User: The target is elongation factor 1-beta from Candidatus Woesearchaeota: MGVMIVTLRIMPEGVEINLEPIKKRAVEIVTEFGGRGCKAELNEVAFGLKAIMLMFSVDEKLGSTEKLEKKIAAIKGVSSAEVTDLRRAIG

The starting design is an 87-residue minibinder: DDDDDDEIKEAIEALIEFIEFLLAGDDNEEVRKVLEKLKELLEQVKENENAFDEAKKELEKFENFENEYVSFIIELIKELFEKIRKR

Modelled complex:
Amino acid sequence: MGVMIVTLRIMPEGVEINLEPIKKRAVEIVTEFGGRGCKAELNEVAFGLKAIMLMFSVDEKLGSTEKLEKKIAAIKGVSSAEVTDLRRAIG
Amino acid sequence: DDDDDDEIKEAIEALIEFIEFLLAGDDNEEVRKVLEKLKELLEQVKENENAFDEAKKELEKFENFENEYVSFIIELIKELFEKIRKR
Repeated sequence: MGVMIVTLRIMPEGVEINLEPIKKRAVEIVTEFGGRGCKAELNEVAFGLKAIMLMFSVDEKLGSTEKLEKKIAAIKGVSSAEVTDLRRAIG
Repeated sequence: DDDDDDEIKEAIEALIEFIEFLLAGDDNEEVRKVLEKLKELLEQVKENENAFDEAKKELEKFENFENEYVSFIIELIKELFEKIRKR
């Protein structure tokens, strides 16, 4: 019934971490969760450190994103994964 | 009602933000041009309810554009427009 637009930020453990495998795996995890249209972009945060930003839609009936965040945070080389924005696009 | 109008405007803004996120990526020029047009259609509907019928007609021009993100955004816009129509 309703559609939410989710923004999720992934912080790597350090500047030396290869972000491409993390990005690929995170998109797969989002898709398995039920996210649609997932796009990944890199944002510089500080001191050469880049975050991976994901934006995707979910059906609001899928519930909390906590399990998604924990699964992404468990990816090798990931320091944290947090939803930073949640907006209703279809109501 | 005013609450319904606010809800629709917020939904349009969410879709515009998603399009802006896609535009920040490194896409080809044709994809970028379509995304900019879709954003423009959403902005017109947000500002003027009289723009709805024309925006719906313009949206149909892009329904066969072969790009996964454009197709997905169009799907979301169509769903939003259907809810506006049913009011």

Where do they meet?

Reply: Binder helices 1 and 4 lie across the target's strands and neighboring loops. The site includes hydrophobic Ile5, Met55 and Ile90 and charged Arg36, Lys39, Glu41 and Arg87. All structures and binding effects here are computed predictions, not experimental measurements.

User: In the binder, Phe21 on helix 1 touches the target's Lys39, Glu41 and Met53 through Met55. Tyr69 on helix 4 touches target Lys39 and hydrogen-bonds to the Cys38 backbone. How would binding shift with F21M/Y69W?

Reply: It is predicted to weaken greatly, with no reliable bound structure. Losing the phenylalanine ring or the tyrosine hydroxyl could be responsible.

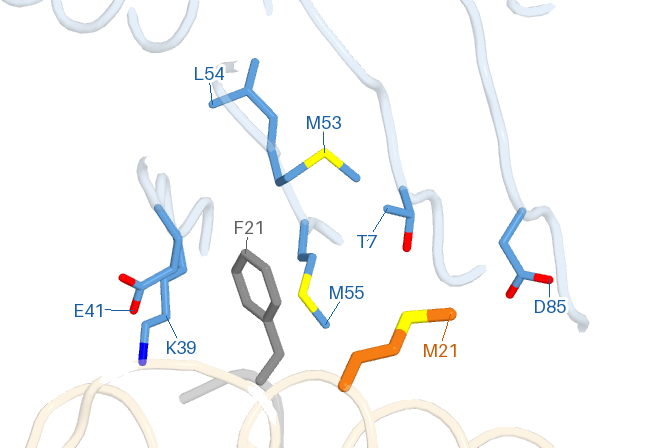
F21M near target Lys39, Glu41 and Met55, with the old side chain gray, the new one orange and target residues blue. Each close-up shows one of several predicted models, with close polar atoms joined by dashes; the text counts only contacts that most of the models share.

User: Binder Phe18, on helix 1, rests against target Ile5 and Met55. Say we make F18V: gain, loss, or no real change?

Reply: A large predicted loss, and the binder's placement becomes uncertain. Valine is hydrophobic too, but probably too short to cover this patch.

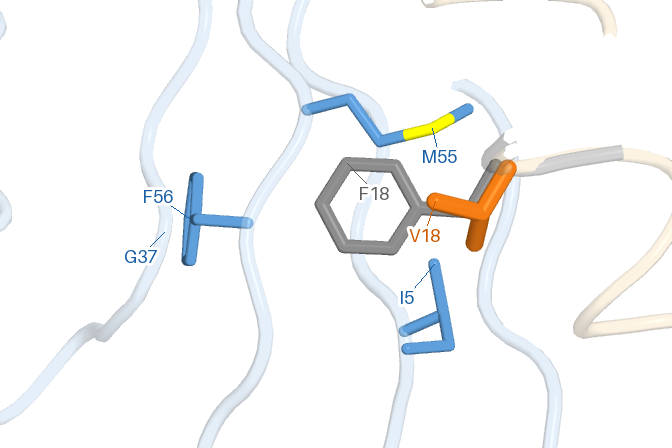
F18V beside target Ile5, Gly37, Met55 and Phe56.

User: Binder Leu76, on helix 4, touches target Ile90. What is the effect of F18L/L76Y?

Reply: Negative, and strongly so in the prediction. No convincing complex emerges. Leucine may underfill the ring's space, or tyrosine may crowd its surroundings.

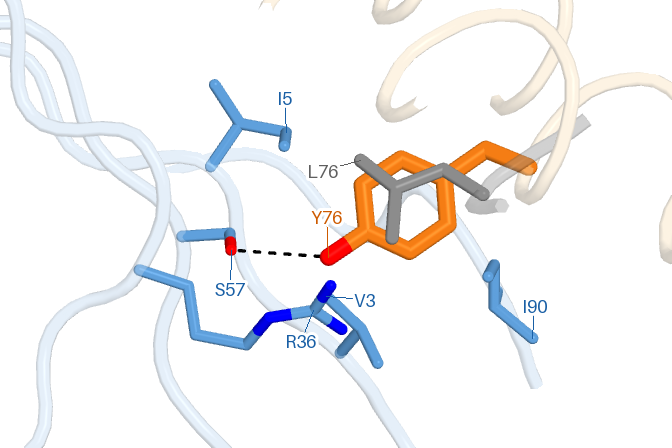
L76Y near target Val3, Ile5 and Ile90.

User: Binder Ala11, on helix 1, meets target Ala89. Is A11L/F21M deleterious?

Reply: Yes, severely, by prediction, leaving no dependable binding arrangement. Both mutants containing Met21 fare badly, which casts suspicion on it, though neither tests it alone.

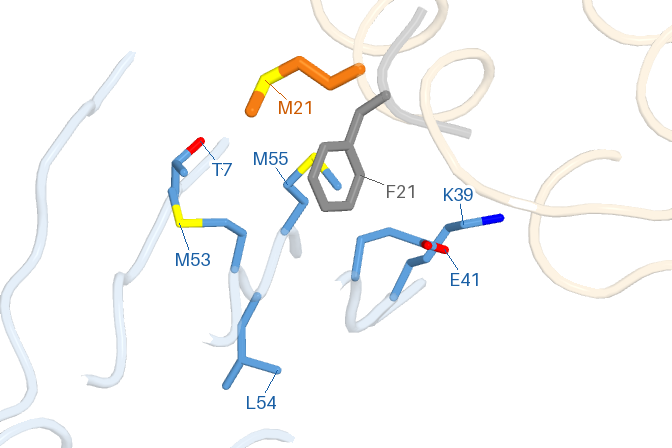
F21M facing target Lys39, Met53 and Met55.

User: Binder Glu17 forms a salt bridge with target Arg87 but lies near the like-charged Asp85. Is binding preserved, improved, or reduced following E17L/F18L?

Reply: Reduced, the prediction says. Leu17 touches target Met55 and Arg87 without the salt bridge, and Leu18 keeps Met55 but loses Ile5. Binder Gly25 also loses its backbone hydrogen bond to target Glu41. Together these losses probably outweigh the relief from repulsion.

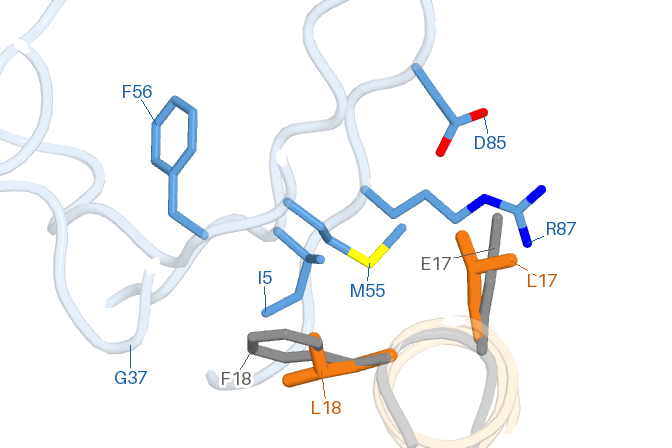
E17L/F18L near target Ile5, Met55, Asp85 and Arg87.

User: Asp27, in a binder loop, pairs with target Lys39, which Phe21 also touches. How would binding shift with F21R/D27Q?

Reply: It would likely weaken sharply, and the complex cannot be modelled with confidence. Removing a negative charge and adding a positive one near Lys39 may be costly, as may losing the ring.

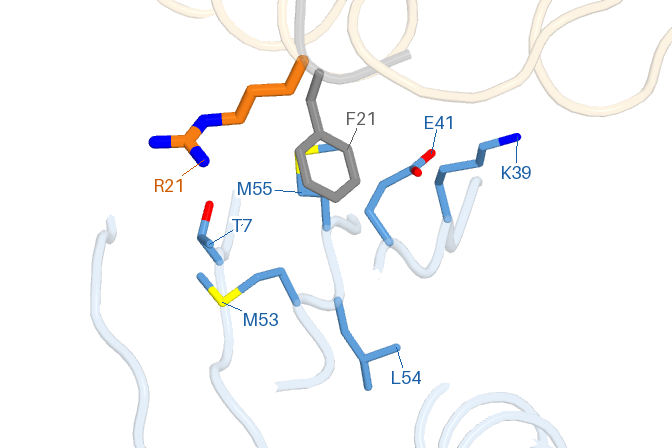
F21R beside target Lys39, Glu41 and Met55.

User: Binder Ala14 sits against target Arg87 and Ala89. Gain, loss, or no real change with A14V?

Reply: No real change is predicted. Val14 keeps those neighbors and reaches target Ile5, while binder Leu76 loses touch with Ile90, so the effects may cancel. The starting design remains the running best.

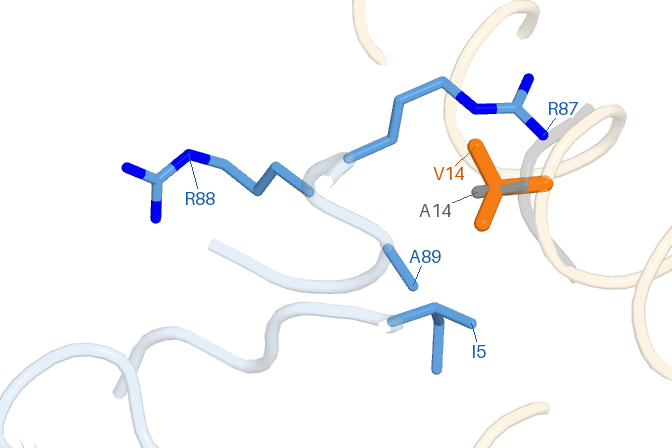
A14V among target Ile5, Arg87 and Ala89.

User: Binder Leu76 and Lys83, both on helix 4, touch target Ile90. What does L76M/K83L do to binding?

Reply: The predicted effect is negative. Both new residues still touch Ile90, and Met76 adds target Ile5, so the contacts don't explain the decline.

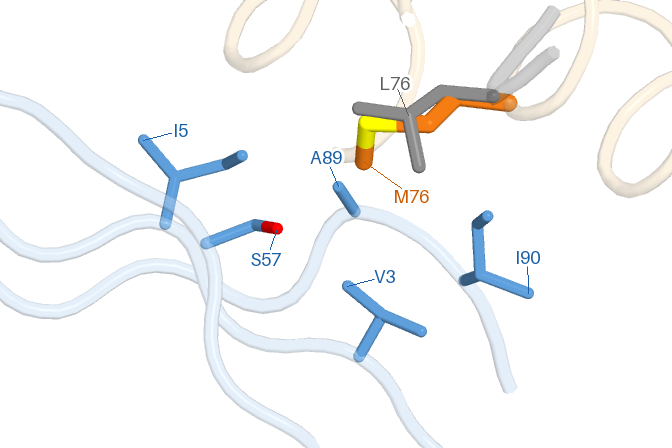
L76M near target Val3, Ile5 and Ile90.

User: Binder Glu79 also leans on target Ile90, as Leu76 does. Is L76N/E79H deleterious?

Reply: Yes, it is predicted to be very harmful, with no trustworthy bound position. Polar asparagine probably suits this hydrophobic patch poorly, but histidine may share the blame.

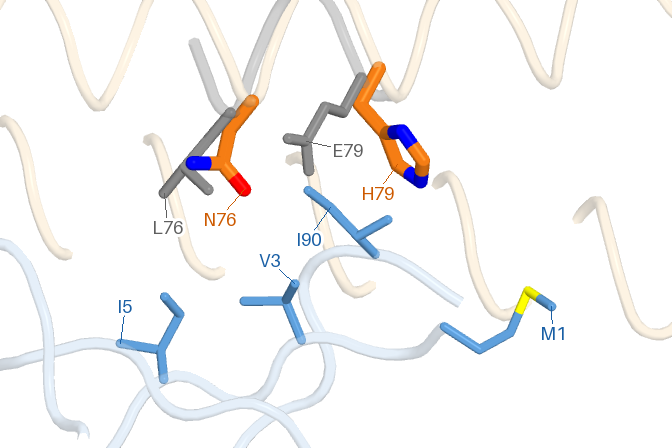
L76N/E79H, overlaid on the earlier design's pose, near target Met1, Val3, Ile5 and Ile90.

User: Take binder Phe18, against target Ile5 and Met55, and Glu79, against Ile90. Is binding preserved, improved, or reduced with F18S/E79K?

Reply: Greatly reduced, according to the prediction. Ser18 only grazes Ile5 and Met55, while Lys79 keeps Ile90 but approaches the positive target Arg36. The hydrogen bonds from binder Gly25 and Tyr69 disappear too. Lost hydrophobic cover and charge repulsion may both contribute.

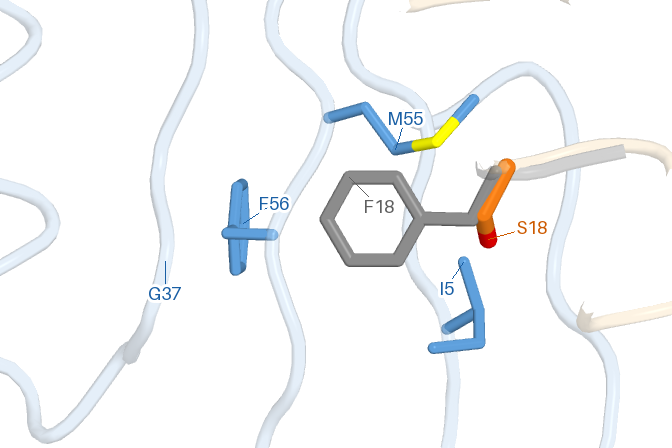
F18S facing target Ile5, Met55 and Phe56.

User: How would binding shift with A11I/F18N, replacing the binder's alanine at target Ala89 and its ring at Ile5 and Met55?

Reply: It would probably weaken a great deal, and no credible bound structure results. A small polar residue at 18 seems a poor substitute for the ring, though the effect of Ile11 cannot be separated.

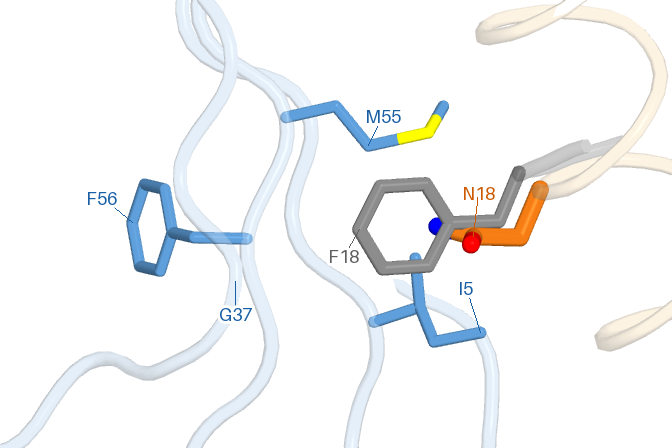
F18N beside target Ile5, Gly37 and Met55.

User: Binder Phe72, on helix 4, touches target Arg36, Gly37 and Ser57, while Phe21 lies between Lys39 and Met55. Say we make F21L/F72L: gain, loss, or no real change?

Reply: A large predicted loss, with the binder's position unresolved. Leucine offers less flat surface than phenylalanine, which could matter at either position.

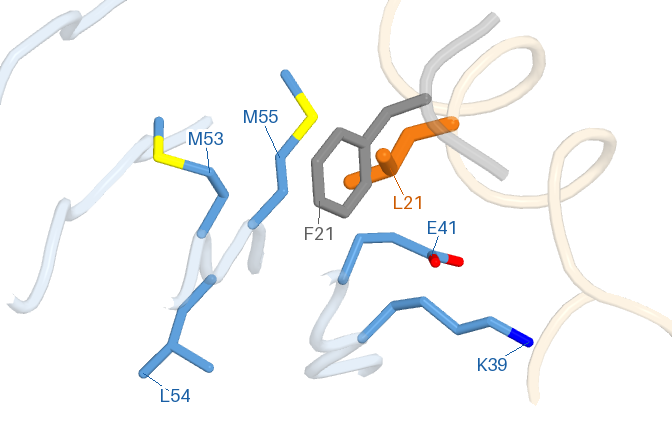
F21L near target Lys39, Glu41, Met53 and Met55.

User: And F72L alone, replacing just the ring at target Arg36, Gly37 and Ser57? What is the effect?

Reply: Positive, by prediction, so this mutant becomes the running best. Leu72 touches only Arg36. Binder Phe18 gains target Phe56, Leu22 gains a backbone hydrogen bond to Lys39, and Tyr69 trades its Cys38 hydrogen bond for contact with Gly37, while Leu76 leaves Ile90. The smaller side chain may let the helices settle better. This also points to F21L as the damaging change in the previous mutant.

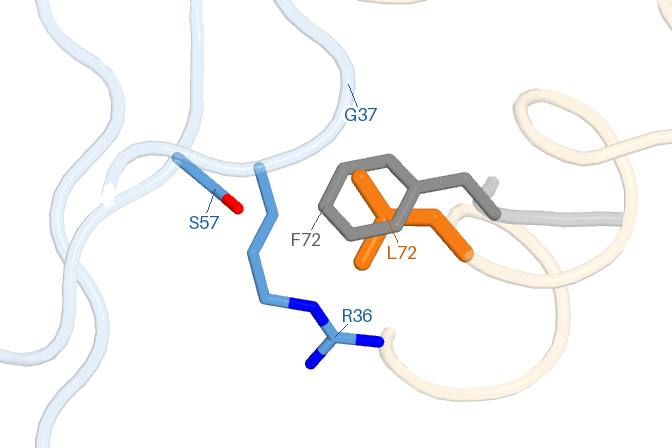
F72L beside target Arg36, Gly37 and Ser57.

User: At the end of binder helix 1, Ala24 just brushes target Glu41, and Gly25 hydrogen-bonds to it through the backbone. Is A24R/G25T deleterious?

Reply: No, it is predicted to be advantageous, and both changes join F72L in the running best. Arg24 forms a salt bridge with Glu41, and Thr25 rests against target Lys39 and Glu41. Binder Asp26 now pairs with Lys39 and Phe21 reaches Ala40, although Leu22 loses its hydrogen bond. Better charge pairing and a snugger fit plausibly help, but neither change is tested alone.

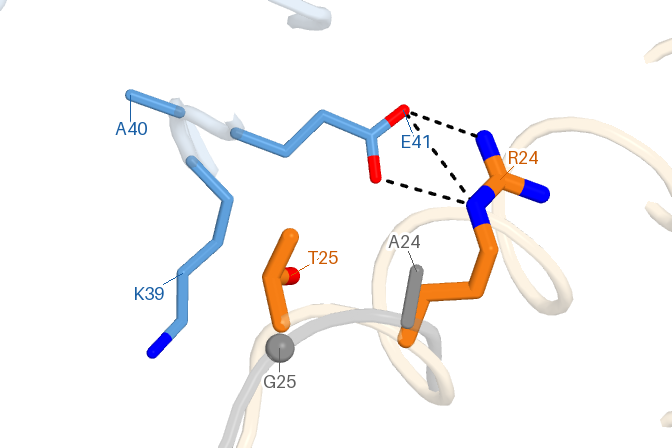
A24R/G25T near target Lys39, Ala40 and Glu41.

User: Binder Phe18 now touches target Ile5, Gly37, Met55 and Phe56, and Ala14 still meets Arg87 and Ala89. Is binding preserved, improved, or reduced after A14R/F18V?

Reply: Predicted binding is much reduced, with no reliable complex. F18V was already damaging alone in the starting design, so it may suffice here. Arg14 might also be repelled by Arg87.

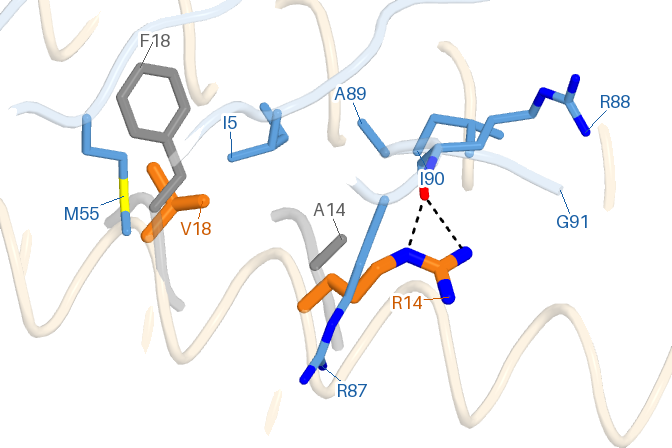
A14R/F18V near target Ile5, Met55, Arg87 and Ala89.

User: Binder Ala11 touches target Ala89, and Lys83 now only skims Gly91. How would binding shift with A11H/K83E?

Reply: It would probably strengthen, making this mutant the running best. His11 touches target Arg88 as well as Ala89, while Glu83 lies against Ile90 and hydrogen-bonds to the Gly91 backbone. Binder Leu15 loses Ala89. The pair may secure the end of the target chain from both helices, though their separate shares are unknown.

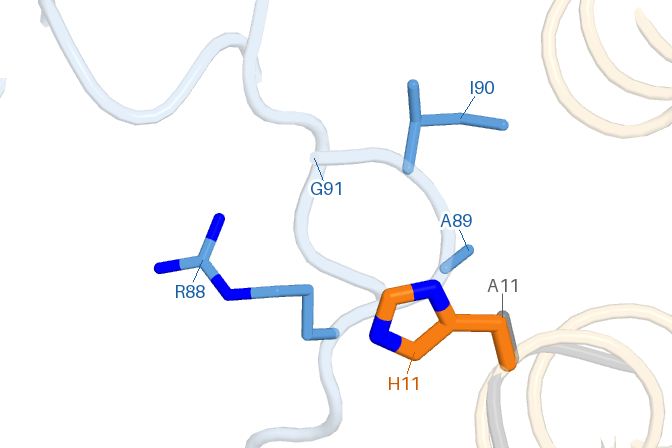
A11H beside target Arg88, Ala89, Ile90 and Gly91.

User: Which design is best overall?

Reply: The one carrying A11H/A24R/G25T/F72L/K83E. It is predicted to bind far better than the start, with a confidently modelled interface.

Its sequence is: DDDDDDEIKEHIEALIEFIEFLLRTDDNEEVRKVLEKLKELLEQVKENENAFDEAKKELEKFENFENEYVSLIIELIKELFEEIRKR

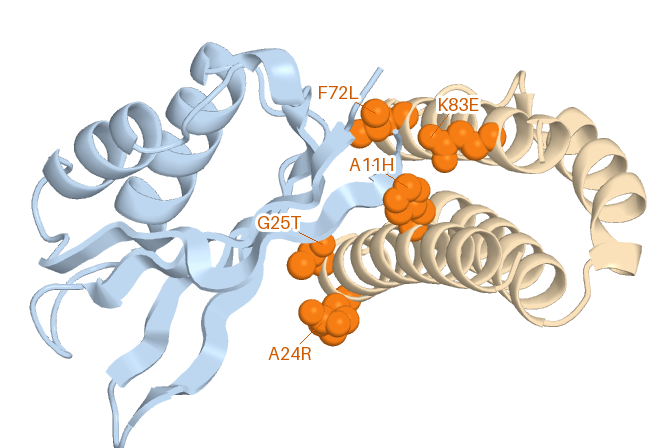
The whole final complex, with the target pale blue, the binder pale orange and side chains that differ from the start as orange spheres.

User: What does this target want from a binder?

Reply: The predictions favor phenylalanine at binder positions 18 and 21, covering the target's strands around Ile5, Lys39 and Met55. Every mutant replacing either ring fares worse, with the clearest evidence for F18V and F21L. At 72, however, leucine is preferred to phenylalanine, and position 14 accepts alanine or valine.

Around that core, they favor complementary charges: binder Glu13 and Glu17 at target Arg87, Arg24 at Glu41, Asp26 at Lys39 and Glu75 at Arg36. Arg24 with Thr25, and His11 with Glu83, are supported as pairs.

They argue against smaller or polar replacements for the two central rings. More tentatively, since these changes only appear in combination, they discourage replacing Leu76 or placing positive charges near the target's Arg36, Lys39 or Arg87.